# A nanobody against a Copia-like N-terminal domain

The target, a retrotransposon Copia-like N-terminal domain-containing protein from Trametes, presents a site where aromatic and aliphatic side chains lie among charged groups and exposed loop backbone. A binder must cover the nonpolar surface while compensating any polar groups it strips of water. All structures and binding effects described here come from computation, with no measurement behind them.

Target sequence: MAQSLDFPEMLLWPDYMHLLGHSNWSGWKRRIRLVCETRGLLAHLDGSTPRPMQSAAHAAQVEVWKRNDSWLRFLLAWNIANKVDISVEGIPAADIWHQLLVKYDRI

Starting nanobody: QVQLQESGGGLVQAGGSLRLSCKASGIIFGKLPFTWYRQAPGKERELVALITGGGRKVTVDSVKGRFTISRDNVQNTVYLEMNNLKPEDTAVYYCNAVTESDVRQYWGQGTQVTVSS

Backbone model:
């Protein structure tokens, strides 16, 4: 399911494709979800795949989860315009995503 | 024309500290995202830390709490402060910059960090 990702150079978009705000939210959201779907990370992004319990029996699963979370945090931080007011430092990708949904989605 | 120069690597004992620098020239520094990567012998290159032009920072979980990325836009330099170093941090560390308009990447030559037990 999870892939080994060495670096996200092919996933950096030009600045006109970065999240700017409400004006391009729908298109940007769709692109992020497509990238995640292609890599089997959509459930991680939306919080449906929580961090496994830390234990010796789950050590490998925790490490995979951490790598996927780091990759998603990089993807989000890299493709959001500098002026967008969002917290990214030190929080899981699903929490970043939730902030964006609250800010821009009509739920 | 764009050049990135890493420095600050070396040999250090476990538990020690190093500060890597990446000096940028030939580019408009203050809006570019910068990334530190590392590559250990026999392994693929991996992300370590990102700092955006706006100052957002992300670090990989394996170095969380030990490494800090920062930038000095007056000196055109990006830093990686590495504390509590472990033998598994041994690698060549590379600085990467990306021009956002056309997604062009620039790489430094790398600086070796060796952590002995």
């Amino acid at each position: 399911m999870a892939q080994s990702l060495d670096f996200p150079e092919m996933l950096l978009w030009p600045d006109y494709m970065h999240l700017l705000g409400h004006s391009n939210w729908s298109g940007w959201k769709r692109r992020i979800r497509l990238v995640c779907e292609t890599r089997g990370l959509l459930a991680h992004l939306d919080g449906s795949t929580p961090r496994p319990m830390q234990s010796a029996a789950h050590a490998a699963q925790v490490e995979v989860w951490k790598r996927n979370d780091s990759w998603l945090r990089f993807l989000l931080a890299w493709n959001i315009a500098n002026k967008v007011d969002i917290s990214v430092e030190g929080i899981p990708a699903a929490d970043i995503w939730h902030q964006l949904l609250v800010k821009y989605d009509r739920i | 024309q764009v050049q990135l120069q890493e420095s600050g690597g070396g040999l250090v004992q476990a538990g020690g500290s190093l500060r890597l620098s990446c000096k940028a020239s030939g580019i408009i520094f203050g809006k570019l995202p910068f990334t530190w990567y590392r590559q250990a012998p026999g392994k693929e290159r991996e992300l370590v830390a990102l700092i955006t032009g706006g100052g957002r920072k992300v670090t990989v979980d394996s170095v969380k709490g030990r490494f800090t990325i920062s930038r000095d836009n007056v000196q055109n330099t990006v830093y990686l402060e590495m504390n509590n170093l472990k033998p598994e941090d041994t690698a060549v560390y590379y600085c990467n910059a990306v021009t956002e308009s056309d997604v062009r990447q620039y790489w430094g030559q790398g600086t070796q960090v060796t952590v002995s037990s």

Residues are numbered sequentially along each chain, not by an antibody scheme. At the start, the nanobody's CDR2 lies against the target's helix bearing R73, F74 and W78 and the loop that follows. CDR3 meets the target's L12 to D15, and the framework covers its F7. Every replacement is in the binder, and each mutant is built on the running best and compared with it.

## L50R

L50, in CDR2, rests against the target's F74 and W78. Arginine here is predicted to destabilize the complex severely. The mutant has no reliable binding pose, probably because a long, charged side chain fits poorly where leucine meets two aromatic rings.

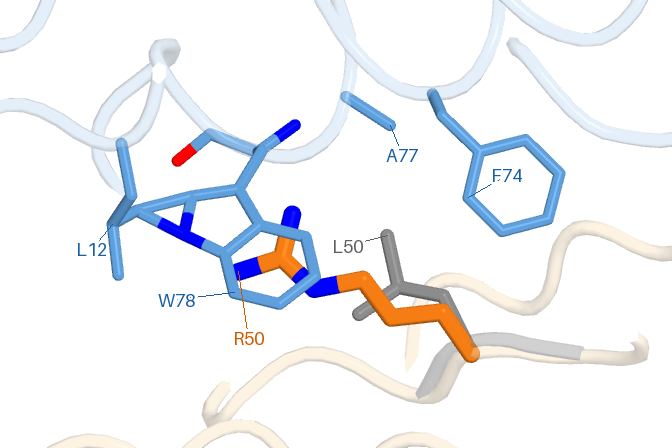
L50R laid onto the earlier pose near target L12, F74, A77 and W78, with the old side chain gray, the new one orange and target residues blue. Each close-up shows one of several predicted models, with close polar atoms joined by dashes; the text counts only contacts that most of the models share.

## V103P

V103, in CDR3, lies against the target's L12, W13 and P14. Proline is predicted to diminish binding. It makes no lasting contact, and binder E100 loses its backbone hydrogen bond to target D15. Proline's constrained backbone may shift the loop away from this patch.

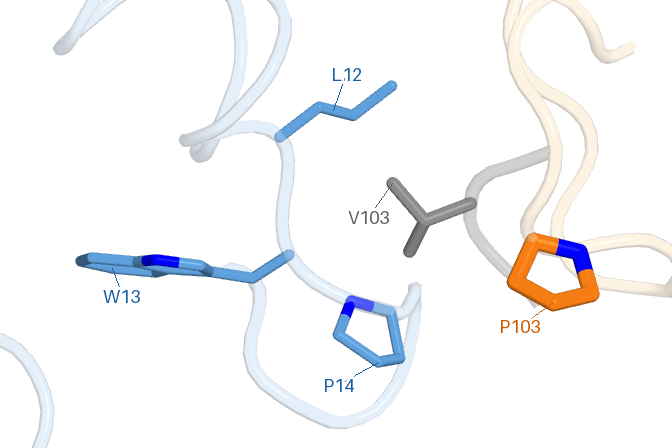
V103P with target L12, W13 and P14.

## P33G

P33, in CDR1, has no consistent contact with the target. Glycine is predicted to stabilize the complex, and this mutant becomes the running best. G33 only grazes target W78, but binder R56 and K64 gain hydrogen bonds to the backbone of target A77 and G90, and binder V60 meets target S70. Binder G54 loses its bond to target N82. Removing the rigid ring may let neighboring CDR2 settle more favorably.

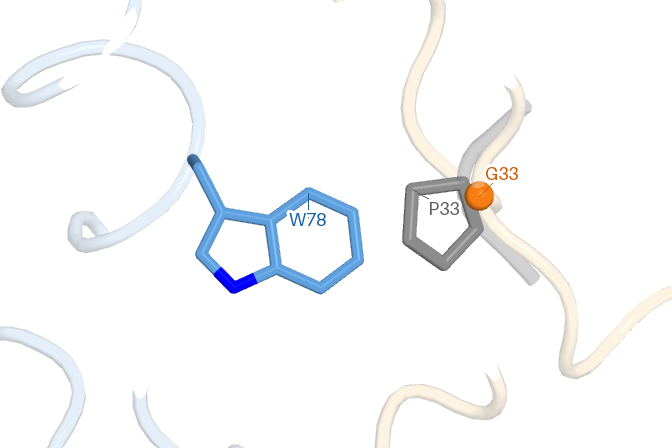
P33G with target W78.

## L50P/V103K

In the running best, L50 contacts target F74, and V103 covers target L12, W13 and P14. Together, the replacements are predicted to diminish binding drastically, and no dependable pose emerges. Proline could distort the CDR2 strand, while lysine brings charge to a nonpolar patch, but their effects cannot be separated.

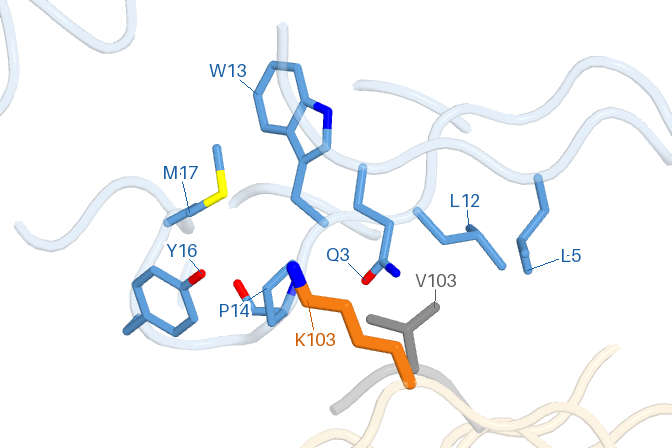
V103K laid onto the earlier pose, with target residues including L12, W13 and P14.

## T52P

T52, in CDR2, forms a hydrogen bond with target N82. The prediction for proline is a less stable complex. P52 leans on target W78 but cannot donate a hydrogen bond, and binder R56 trades its hold on target A77 for a bond to the N82 backbone. The new nonpolar contact apparently does not repay these changes.

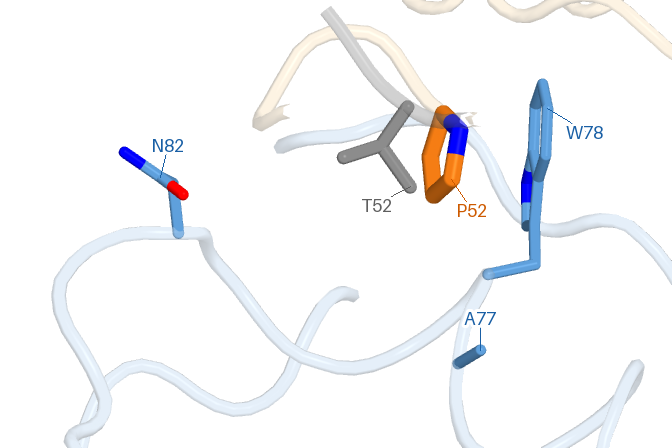
T52P with target A77, W78 and N82.

## V103Y

Tyrosine replaces the valine that touches target L12, W13 and P14. The mutant is predicted to destabilize the complex greatly. Y103 reaches the same three residues, yet binder V98 and E100 both lose target W78, and binder R56 loses its bond to target A77. The larger ring may keep its own contacts by displacing the rest of CDR3.

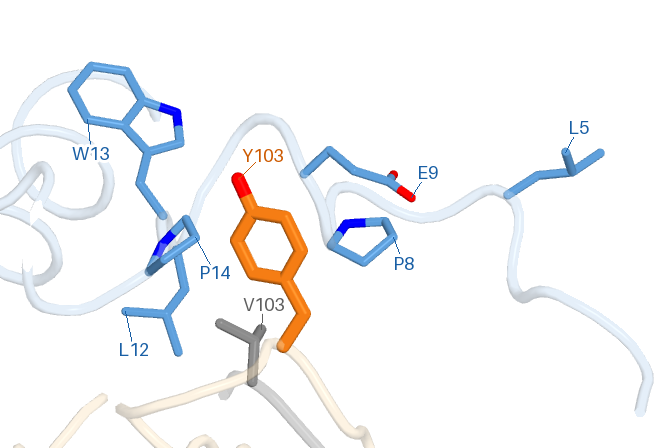
V103Y with target L5, P8, E9, L12, W13 and P14.

## G53D/V58F

Within CDR2, G53 brushes target N82, and V58 sits against target R73 and F74. Predicted binding is sharply diminished in the double mutant. D53 forms a hydrogen bond with N82, and F58 extends its contacts to target S70. However, binder T59 loses its backbone bond to R73, and binder D61 switches its salt bridge from target K66 to R73. The phenyl ring may crowd the helix, though the added negative charge could also be responsible.

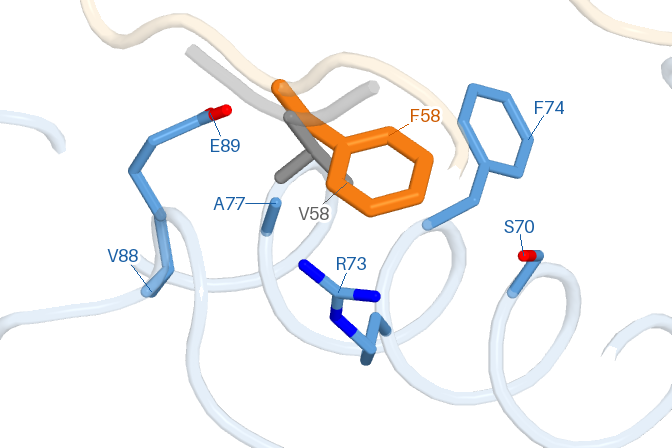
V58F with target S70, R73, F74, A77, V88 and E89.

## S101N

S101, in CDR3, makes only glancing contact with target P14 and D15. Asparagine is predicted to leave binding essentially unchanged, so serine stays. The contact remains just as light, suggesting that either small polar side chain suits this edge.

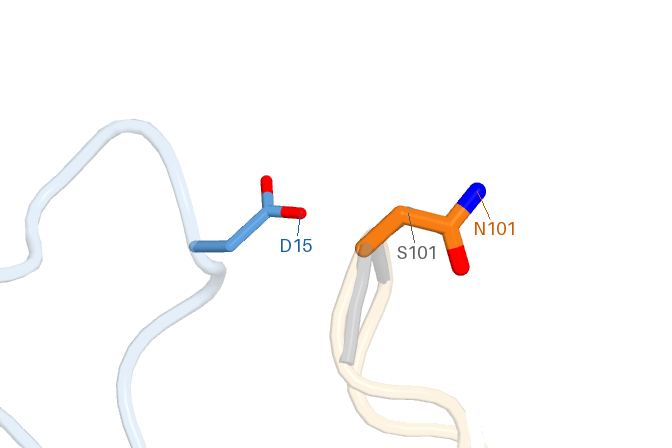
S101N with target D15.

## E100R

E100, in CDR3, shares a backbone-to-backbone hydrogen bond with target D15, touches target W78 and bonds to target N82. Reversing its charge is predicted to boost binding, making this mutant the running best.

R100 keeps the backbone bond, lies along D15 and forms a hydrogen bond with target H18. In the framework, binder E44 gains a bond to target S4, and binder R45 a salt bridge to target D6, although a few contacts elsewhere lapse. Relief of repulsion is a plausible reason, since the glutamate lay close to the acidic D15 in the starting design.

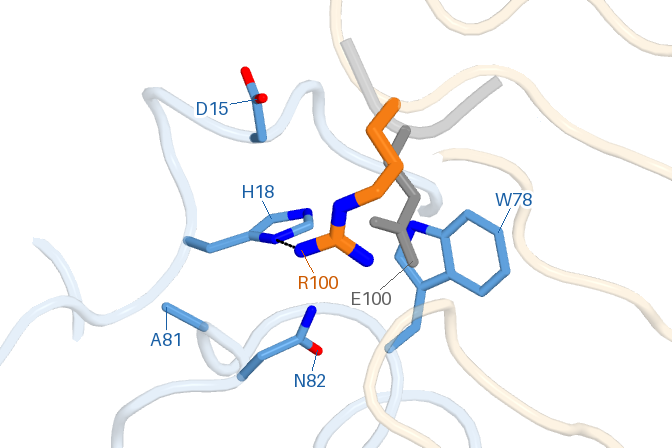
E100R with target D15, H18, W78, A81 and N82.

## R104E

R104, also in CDR3, makes no persistent contact with the target. Glutamate is predicted to cause a large loss of complex stability. E104 is likewise out of contact, while binder R45 and L47 lose their packing against target D6 and F7. Direct contacts at position 104 do not explain the result. Longer-range repulsion from the target's acidic N-terminal region is one possibility.

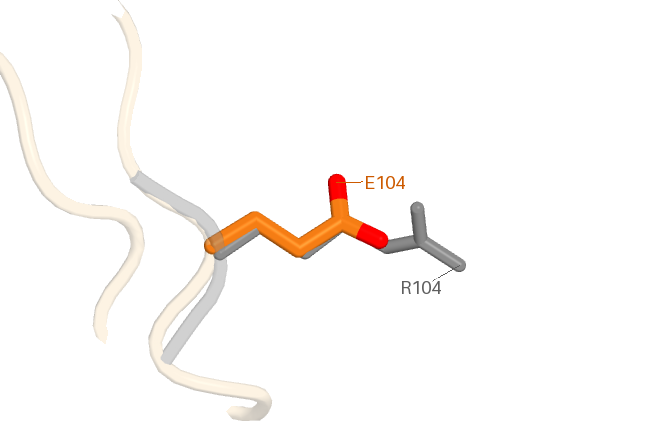
R104E, with no target residue close enough to be drawn.

## L50I

L50 now touches target F74, A77 and W78. Its isomer isoleucine is predicted to diminish binding strongly. I50 retains only F74, and binder E44, R45 and K57 lose contacts too. Isoleucine branches nearer the backbone, so this result, taken with the arginine and proline mutants, suggests that the site requires leucine's shape as well as its hydrophobicity.

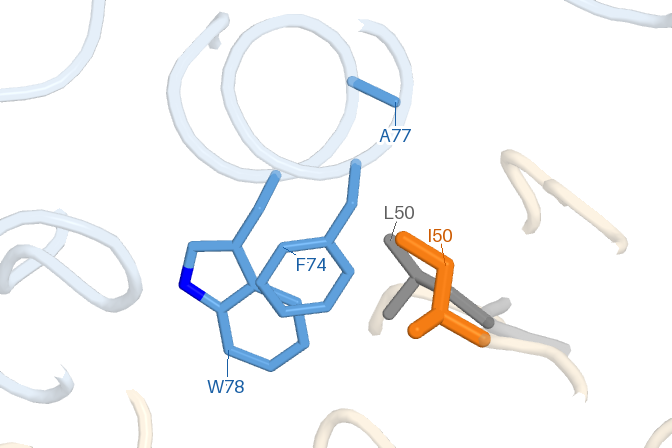
L50I with target F74, A77 and W78.

## G53S/V98I

G53 lightly touches target N82, while V98, in CDR3, rests on target W78. The pair is predicted to stabilize the complex and is carried into the running best. S53 forms a hydrogen bond with N82, I98 keeps the W78 contact, and binder R56 regains its bond to the target's A77 backbone. A neutral hydroxyl suits an amide, and an extra carbon may fit the indole more snugly, but neither replacement can be credited alone.

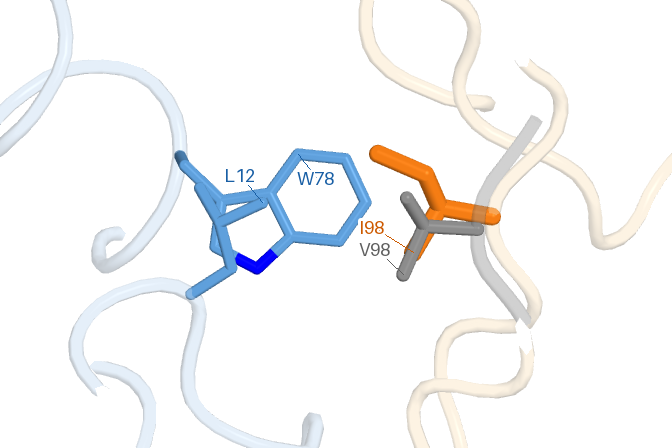
V98I with target L12 and W78.

## V103F/Q105K

In CDR3, V103 contacts target L12 and P14, and Q105 contacts target E9. These replacements are predicted to destabilize the complex substantially. F103 leaves the valine's patch and only skims target Y16. K105 stays against E9 without forming a salt bridge, and binder R45 loses its salt bridge to target D6. Excess bulk at 103 would agree with the tyrosine mutant, although lysine may contribute.

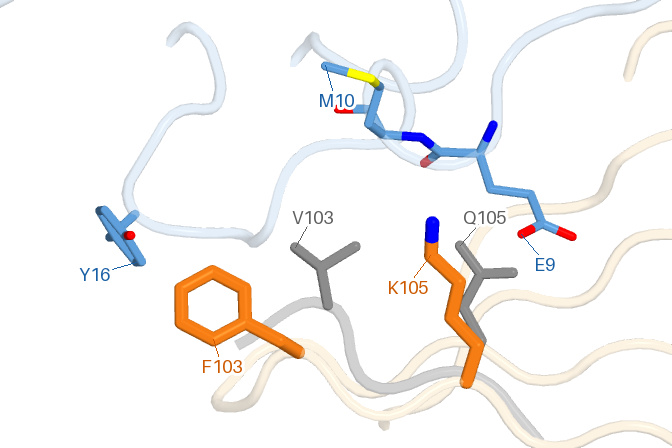
V103F/Q105K with target E9, M10 and Y16, the old binder laid onto the new pose.

## T59N

T59, in CDR2, forms a hydrogen bond to target R73 through its backbone. With asparagine, predicted binding is about the same, and threonine is retained. The bond survives, as is reasonable for an interaction that does not use the side chain.

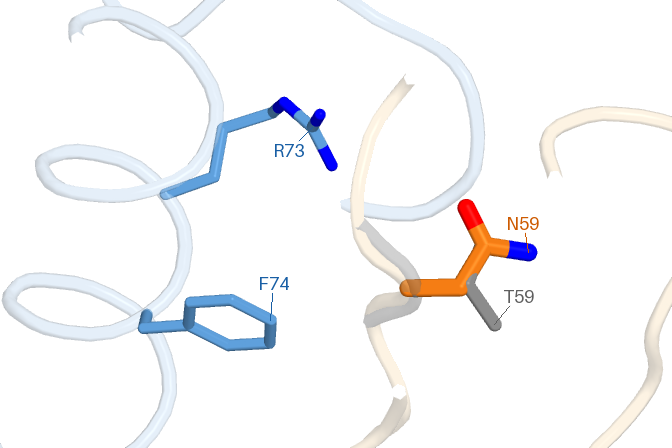
T59N with target R73 and F74.

## K57T

K57, in CDR2, lies alongside target E89. Threonine is predicted to have little effect on stability and is not adopted. T57 forms a hydrogen bond with E89, and binder E46 gains a salt bridge to target R67. Binder L47 loses target F7, however, and binder T52 loses its bond to target N82, so gains and losses may cancel.

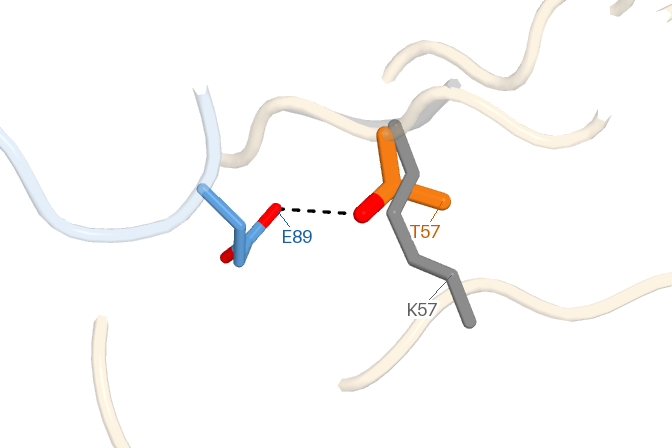
K57T with target E89.

## G33P

G33 just reaches target W78. Restoring the original proline is predicted to diminish binding steeply. P33 presses against W78, but binder Y37, G54 and R56 lose hydrogen bonds to target F7, N82 and A77, respectively. As in the earlier comparison, the ring seems to hinder the fit of other residues.

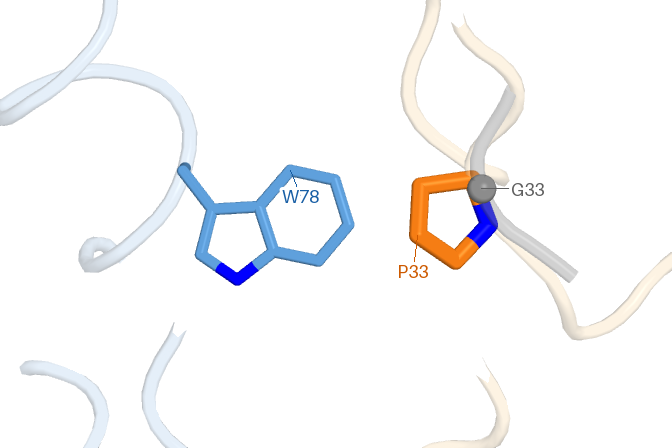
G33P with target W78.

## K57R

Arginine replaces the lysine beside target E89. No appreciable change in binding is predicted, and the running best stands. R57 adds a salt bridge to E89, as does binder E46 to target R67. Water may compete well for these groups, which would explain why lysine, threonine and arginine fare alike.

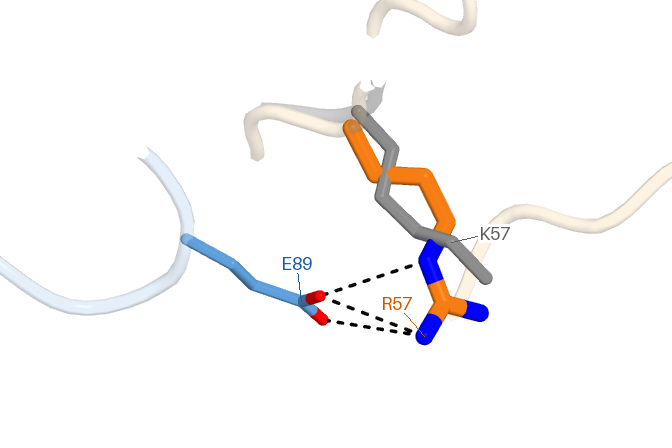
K57R with target E89.

## The resulting design

The best design overall is P33G/G53S/V98I/E100R. It has a confidently modelled interface and is predicted to bind far better than the starting nanobody.

Final sequence: QVQLQESGGGLVQAGGSLRLSCKASGIIFGKLGFTWYRQAPGKERELVALITSGGRKVTVDSVKGRFTISRDNVQNTVYLEMNNLKPEDTAVYYCNAITRSDVRQYWGQGTQVTVSS

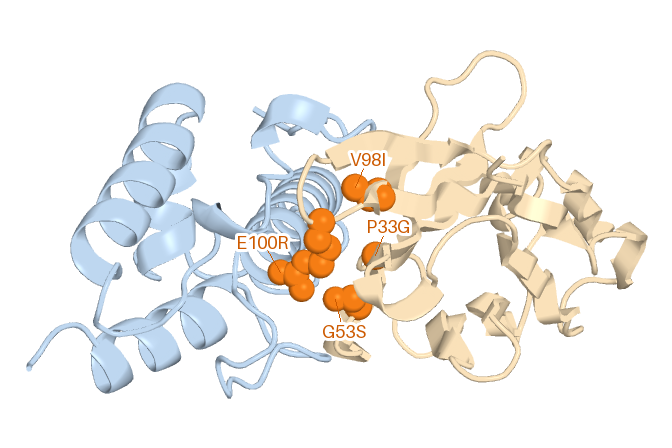
The final complex, with the target pale blue, the binder pale orange and the side chains that differ from the start as orange spheres.

## What this target wants from a binder

The predictions favor closely fitted aliphatic side chains at the center: binder L50 against target F74 and W78, V103 against target L12 and P14, and I98 against W78. Glycine is preferred to proline at binder position 33.

Around this core, they favor small hydroxyl side chains at binder positions 52 and 53 to engage target N82, though S53 and I98 are supported only as a pair. Arginine is preferred to glutamate at binder position 100, beside target D15, and at 104. Binder R56 bonds to the target's backbone from A77 to V84, and binder Y37 and E44 to L47 hold the target's N-terminal segment, but these residues are never varied. Binder positions 57, 59 and 101 tolerate the polar alternatives tried.

The predictions argue against replacing binder L50, even with its isomer, and against proline at 52 or 103 or an aromatic ring at 103. An added local contact is of little predicted value when it disturbs the rest of the interface.